A single valine, set in a loop on the target's surface, offers a binder both a hydrophobic side chain to lean on and a backbone to pair with. The target is a bacterial chitooligosaccharide deacetylase, and our binder is a nanobody, with each chain numbered sequentially. Everything we say about structures and binding comes from computation rather than measurement.

Here is the target: MLSFDFDAETLWLSRDPDNARRPGTLSQGSYGSKVGVPMILEVLSDAGVMATFFVPGWTAEKHSGRLEMIVAKGHEVGHHGYLHEWVNPDQPEQEEEILVKGLEALKKTVGIVPTGYRSPAWETSPNMIGLLKRYSFFYDSSFMDTVNPYRHHLEDGSDGPIELPVHWSLDDAPFALFSVRAPRTIVTNDHILKVWQDEFREIYRWGGLFNLTMHPQVIGRPSRIALLREFIQWIQTFPGVWFAQGHQIAEAWDKSEN

And here is the starting nanobody: QVQLQESGGGLVQAGGSLRLSCAASGSLGSNNIMGWYRQAPGKEREFVATIQSRGRTDYADSVKGRFTISRDNAKNTVYLQMNSLKPEDTAVYYCAVNLNGYSLREEYFDYWGQGTQVTVSS

Predicted complex (target, then binder):
């Protein structure tokens, strides 16, 4: 599964309201819309593969032209909150409001009623799975507790959404998203590629789900888009690999279990 | 692969009611959208209502409060209850299904019925 969290400016707007007045800071996110998304769509098209984009409601409203390009290419669009707000477990009404606002934004801008969810920063709450069931979500992609898909169950024993697990080692941001306020080493492509190739080889041996999380403002940088192209081509040398969207994986897993 | 059969169209007086049905043959899976579109003579086909397999409904503003979509997943059948019908509701009504489960966009509906005529006389 190739997945992209199309955060754009929401990553910075959500952390500090004052960033709305900081065009240099916001330009880090704007790059994802202006350059990252078009470059990613070209790489995916050239490779003949489909992906899933998790889109905050604010991004859908602000960058609807880019989101239209994603949808027109047939990529899945999932829910990624509204302004990339981190879930607050102490404010369940706010959690629901953010979910509804994101749902409304995606429907109004591009006619999408997502069945997949990924929580901003993979922050979750005790209420999230019940909330996702109430709003008819088919799958979630925010938990790190397994490699392979599984079904959530509510406390009453009823079925919840299917889980498509994630992990920080299968994310571009931990390796390549610099922050002045929390500086990190900007690593080479060879470092990132080695980590992802080692994970892929072992998961392929298991017959498991390889769920890669990327950010257009990160993977869309000049050298990083070349990394993505090289990695997809390398995966394509393996027999029996299925490049699938999140809803397709959830459907296939559900059929195999029932 | 999937075949759709509409029924329940006809002629009705303004203010009257009709119930449309659409039965799907074949497997829809557990994540799909069934819905209704309509086309009046000389107009583009327009969205009416959709229902996701888990029960989420969406309506065009022009029919909200008058039309109700429902489905029977065991029968793979979608229903459109049309109340307080107006002459403007006169159209061919098409049943449609998408297997992606998340797009309301017309171009993503994979399967279409032949349509059923609804005529509302004043």
């Amino acid at each position: 599964m190739l997945s992209f969290d199309f955060d754009a400016e929401t990553l910075w707007l959500s952390r500090d309201p004052d960033n709305a007045r900081r065009p240099g800071t916001l330009s880090q996110g704007s790059y994802g819309s202006k350059v990252g998304v078009p470059m990613i769509l070209e790489v995916l098209s050239d490779a003949g593969v489909m992906a899933t984009f998790f889109v905050p409601g604010w991004t859908a409203e602000k960058h609807s032209g880019r989101l239209e390009m994603i949808v027109a290419k047939g990529h899945e669009v999932g829910h990624h909150g509204y302004l990339h707000e981190w879930v607050n477990p102490d404010q369940p009404e706010q959690e629901e409001e953010i979910l509804v606002k994101g749902l409304e934004a995606l429907k109004k801008t591009v006619g999408i009623v997502p069945t997949g969810y990924r929580s901003p920063a993979w922050e979750t709450s005790p209420n999230m799975i019940g909330l996702l069931k109430r709003y008819s979500f088919f799958y979630d992609s925010s938990f790190m507790d397994t490699v392979n898909p599984y079904r959530h169950h509510l406390e009453d024993g009823s079925d919840g959404p299917i889980e498509l697990p994630v992990h920080w080692s299968l994310d571009d941001a931990p390796f390549a998203l610099f922050s002045v306020r929390a500086p990190r080493t900007i690593v080479t492509n060879d470092h990132i590629l080695k980590v992802w190739q080692d994970e892929f080889r072992e998961i392929y041996r298991w017959g498991g789900l390889f769920n890669l999380t990327m950010h257009p403002q990160v993977i869309g940088r000049p050298s990083r888009i070349a990394l993505l192209r090289e990695f997809i081509q390398w995966i394509q040398t393996f027999p029996g690999v299925w490049f699938a969207q999140g809803h397709q994986i959830a459907e296939a897993w559900d059929k195999s279990e029932n | 692969q999937v075949q759709l059969q509409e029924s329940g169209g006809g002629l009705v007086q303004a203010g009257g009611s009709l119930r449309l049905s659409c039965a799907a043959s074949g497997s829809l899976g557990s994540n799909n959208i069934m819905g209704w579109y309509r086309q009046a003579p000389g107009k583009e086909r327009e969205f009416v209502a959709t229902i996701q397999s888990r029960g989420r409904t969406d309506y065009a503003d022009s029919v909200k409060g008058r039309f109700t979509i429902s489905r029977d997943n065991a029968k793979n059948t979608v229903y459109l209850q049309m109340n307080s019908l107006k002459p403007e509701d006169t159209a061919v009504y098409y049943c449609a299904v998408n297997l992606n489960g998340y797009s309301l966009r017309e171009e993503y509906f994979d399967y279409w019925g032949q349509g059923t005529q609804v005529t509302v006389s004043s």

That valine is the target's V113, touched by both CDR2 and CDR3. Each step edits the reference, our best design so far.

## Step 1: S30H and N100Y

In CDR1, S30 hydrogen-bonds to the target's E251 and D254; in CDR3, N100 makes a backbone hydrogen bond to the target's H247. For the S30H, N100Y variant, predicted binding strength shrinks sharply, and no reliable pose emerges. Either ring might crowd the site.

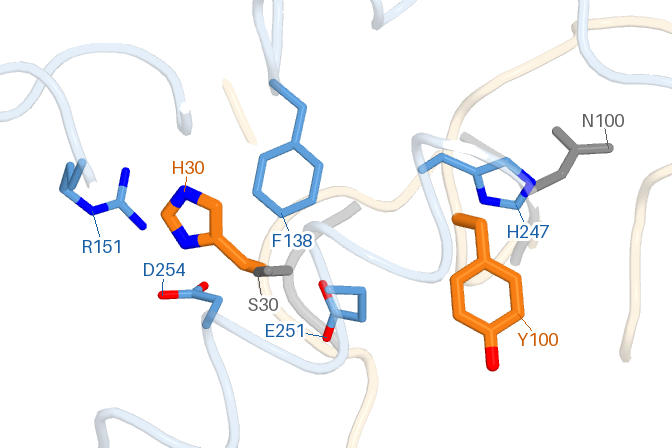
S30H and N100Y near the target's H247, E251 and D254, with old side chains gray, new ones orange and target residues blue. Dashes in these pictures mark polar contacts in a single prediction; only those that persist from model to model count as bonds in the text.

## Step 2: N100R and Y108P

N100R revisits the position beside the target's H247, while Y108P replaces a CDR3 tyrosine that rests on the target's V71 and bonds to its backbone. Grafting these onto the reference greatly loosens its predicted grip. The placement is uncertain; arginine's bulk or proline's rigidity could be responsible.

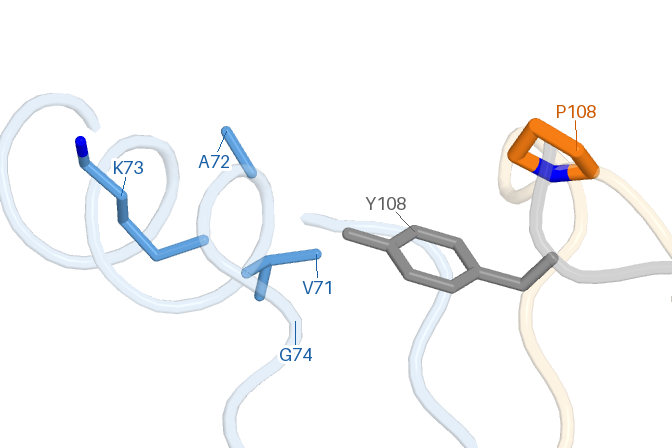
Y108P beside the target's V71 through G74.

## Step 3: R105P

In CDR3, R105 forms a salt bridge with the target's E68, lies against V71 and bonds to the V110 backbone. The predicted effect of R105P on binding is a large reduction, with no dependable pose. Proline lacks both the charge and the reach, which probably explains it.

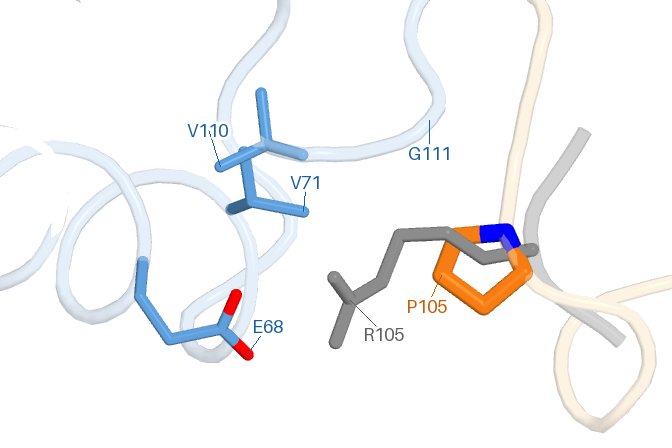
R105P with the target's E68, V71 and V110.

## Step 4: Y102G and L104M

These CDR3 residues pair backbone to backbone with the target: Y102 with V113, L104 with G111. Y102 also presses against the target's E76, I112 and H247, and L104 against K107 and V113. For the Y102G, L104M variant, predicted binding strength roughly persists, and we keep the reference.

The ring's packing disappears, but both pairings survive, methionine covers leucine's contacts, and the binder's R56 gains some. The backbone may matter more here than the ring.

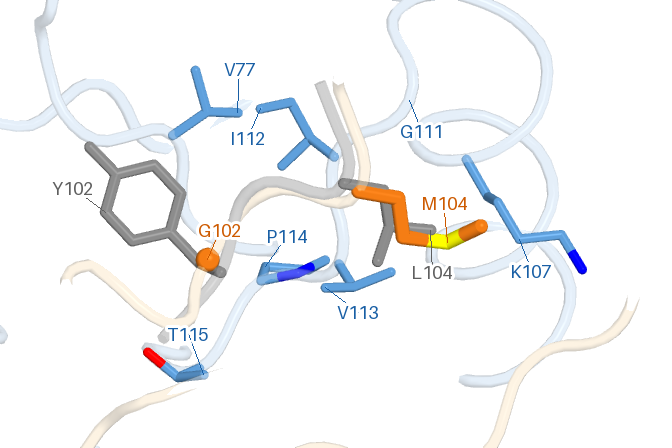
Y102G and L104M along the target's K107 and G111 through T115.

## Step 5: R56K

In CDR2, R56 rests on the target's V113, close to the like-charged K107. Grafting R56K onto the reference loosens its predicted grip drastically, leaving no trustworthy pose. Those contacts hardly explain it, though arginine's broader hydrogen-bonding head may matter.

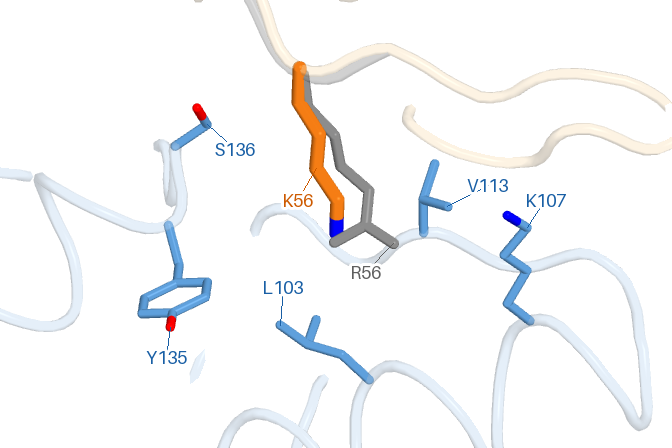
R56K among the target's K107, V113, Y135 and S136.

## Step 6: N100A

N100 holds the target's H247 through a backbone hydrogen bond. The predicted effect of N100A on binding is an improvement, and this becomes the reference.

Alanine only grazes H247. Meanwhile the binder's R56 escapes the target's K107 and gains a backbone bond to S136. A small residue may let the loops settle better, consistent with the tyrosine and arginine results.

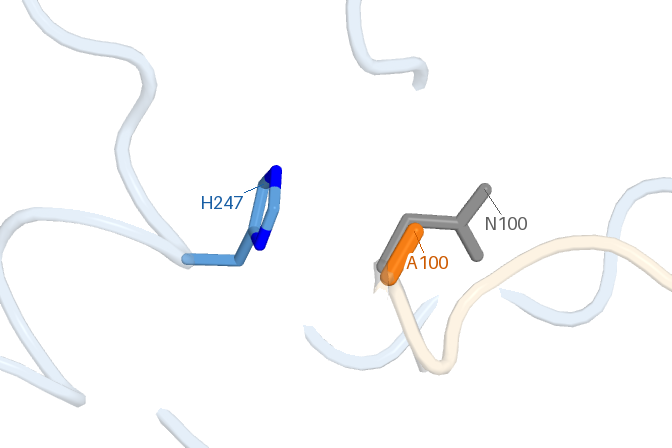
N100A beside the target's H247.

## Step 7: S103I and R105Y

In CDR3, S103 brushes the target's G111 through V113, while R105 bridges to E68 and lies across V71, V110 and G111. For the S103I, R105Y variant, predicted binding strength falls steeply, without a credible pose. Losing the salt bridge is again a plausible cause, though isoleucine could contribute.

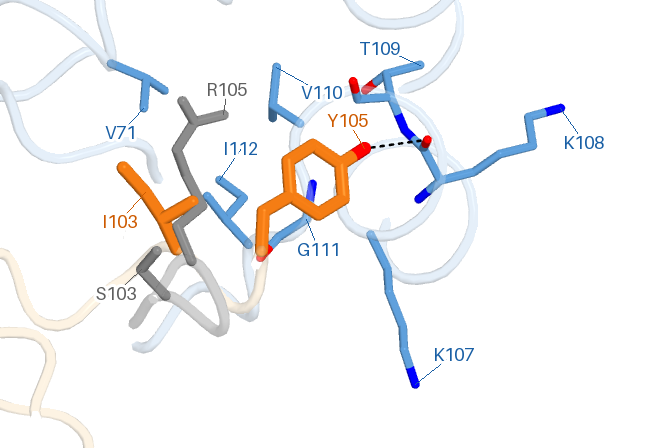
R105Y and S103I near the target's V71, V110 and G111.

## Step 8: G29S, S30R, I33L and L104I

In CDR1, G29 skims the target's E251, S30 touches F138 and bonds to E251 and D254, and I33 skims V113. L104 sits on the target's K107 and V113. Adding G29S, S30R, I33L and L104I improves the predicted grip, and all four carry forward.

R30 forms a salt bridge with the target's D254 and lies along E251 and K255. I104 adds packing against G111, while S29 and L33 remain marginal. The binder's R56 now bonds to the target's backbone at V113 and Y135. Arginine suits the acidic patch, but no edit can claim the gain alone.

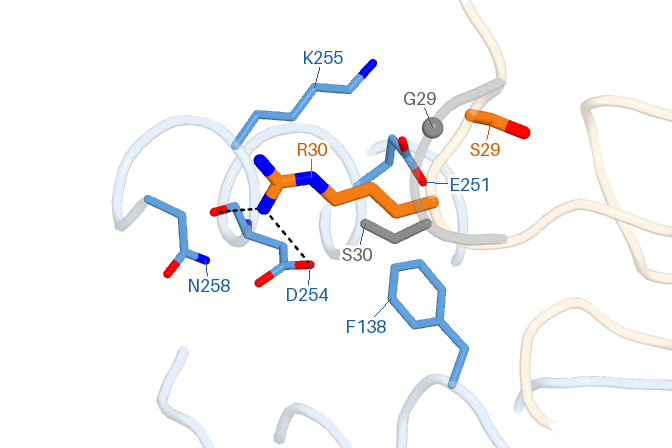
S30R and G29S by the target's E251, D254 and K255.

## Step 9: N31I

In CDR1, N31 hydrogen-bonds to the target's T115, nestles against F138 and bonds through its backbone to E251. The predicted effect of N31I is a severe reduction in binding, with no settled pose. Isoleucine's branched, nonpolar side chain presumably cannot replace the amide beside T115.

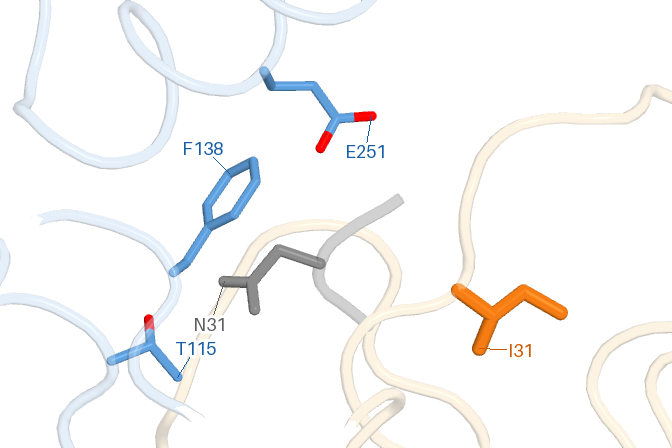
N31I with the target's T115, F138 and E251.

## Step 10: R56V

R56 now hydrogen-bonds to the target's backbone at V113, P114 and Y135, and its own backbone bonds to S136. For the R56V variant, predicted binding strength shrinks dramatically, and the pose is unresolved. Valine offers those carbonyls no side-chain donor, the likely problem.

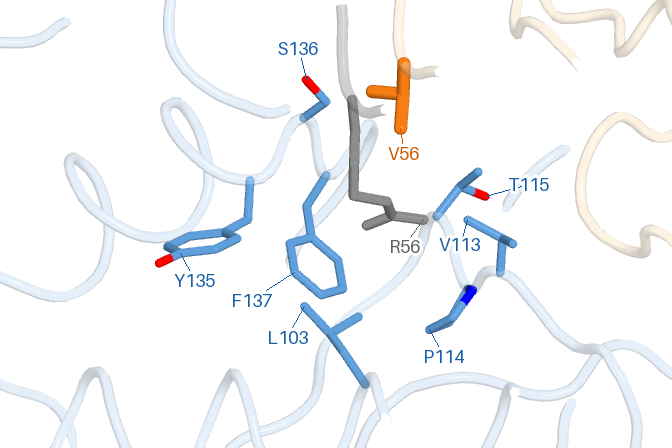
R56V near the target's V113, P114 and Y135.

## Step 11: R56L and I104S

R56L alters that same network, and I104S replaces the side chain covering the target's K107, G111 and V113. Together they loosen the predicted grip enormously, with no convincing placement. Lost hydrogen bonds, lost hydrophobic packing or both could explain it.

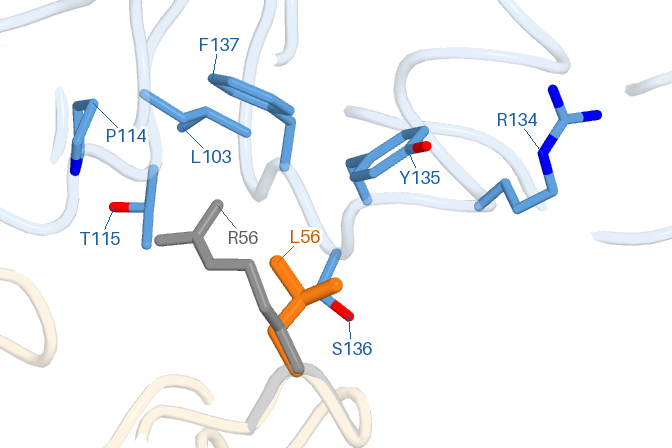
R56L near the target's P114, Y135 and S136.

## Step 12: L33G, Q52G, G55H and R56D

L33 and, in CDR2, Q52 and G55 make only glancing contacts around the target's V113 and S136, while R56 holds its backbone network. The predicted effect of L33G, Q52G, G55H and R56D is a large reduction in binding, with no reliable pose. Aspartate is poorly suited to facing carbonyls, although the other edits cloud the interpretation.

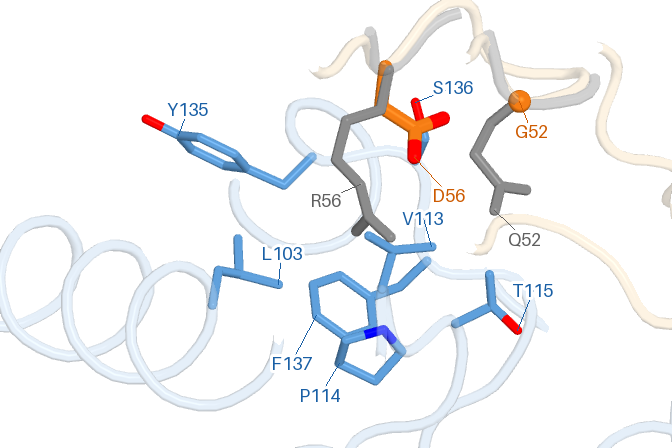
R56D and Q52G near the target's V113, T115 and Y135.

## Step 13: A100Q and Y102R

A100 just reaches the target's H247, and Y102 lies against E76, I112 and H247. For the A100Q, Y102R variant, predicted binding strength shrinks, so the reference stands.

R102 keeps the pairing with the target's V113 and bonds to H247, but Q100 finds no lasting partner, and the binder's R30 loses its hold on E251. Extra bulk at position 100 may be displacing CDR1, though the edits are not separated.

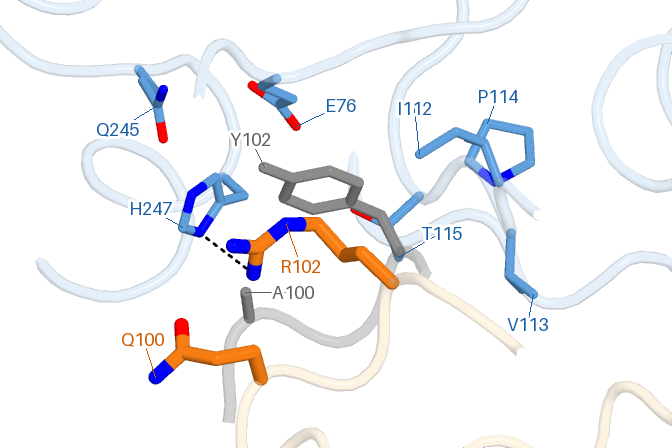
Y102R and A100Q near the target's E76, V113 and H247.

## Step 14: T57P and Y108S

In CDR2, T57 has no persistent target contact, while Y108 rests on and bonds to the target's V71. Grafting T57P and Y108S onto the reference improves its predicted grip, and we keep both.

Neither new residue touches the target consistently. Instead, the binder's L33 and D58 settle against the target's V113, and its Y59 backbone bonds to K107. The benefit seems indirect, perhaps from proline stiffening CDR2.

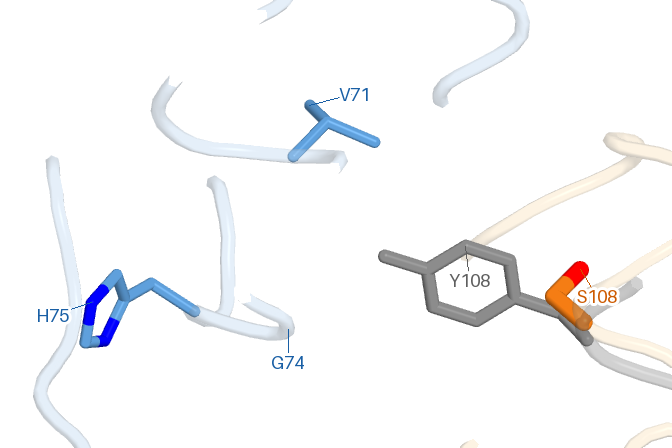
Y108S beside the target's V71, G74 and H75.

## What this target wants

Our best design carries G29S, S30R, I33L, T57P, N100A, L104I and Y108S. It has a confidently modelled interface and is predicted to bind far better than the start.

Its sequence is: QVQLQESGGGLVQAGGSLRLSCAASGSLSRNNLMGWYRQAPGKEREFVATIQSRGRPDYADSVKGRFTISRDNAKNTVYLQMNSLKPEDTAVYYCAVNLAGYSIREESFDYWGQGTQVTVSS

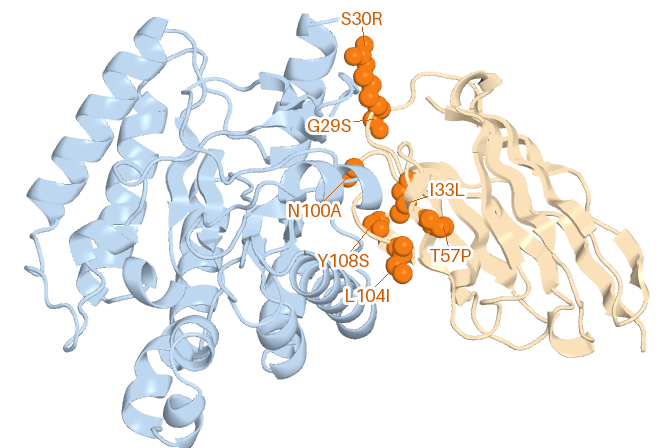
The final complex, with the target pale blue, the binder pale orange and side chains that differ from the start as orange spheres.

The predictions favor a binder that engages this target's exposed backbone. Binder positions 102 and 104 pair with the target's V113 and G111, with a hydrophobic side chain at 104, while R56 supplies hydrogen bonds to V113, P114 and Y135. Around that core, they favor keeping the binder's N31 against the target's T115, and complementary charges: binder R105 to target E68, R30 to D254, and D58 to K107.

They also favor a small residue at binder position 100, while the tyrosines at 102 and 108 appear dispensable in the combinations tried. The changes they argue against are enlarging position 100, making position 31 hydrophobic, and replacing R105 or R56, where even lysine falls short.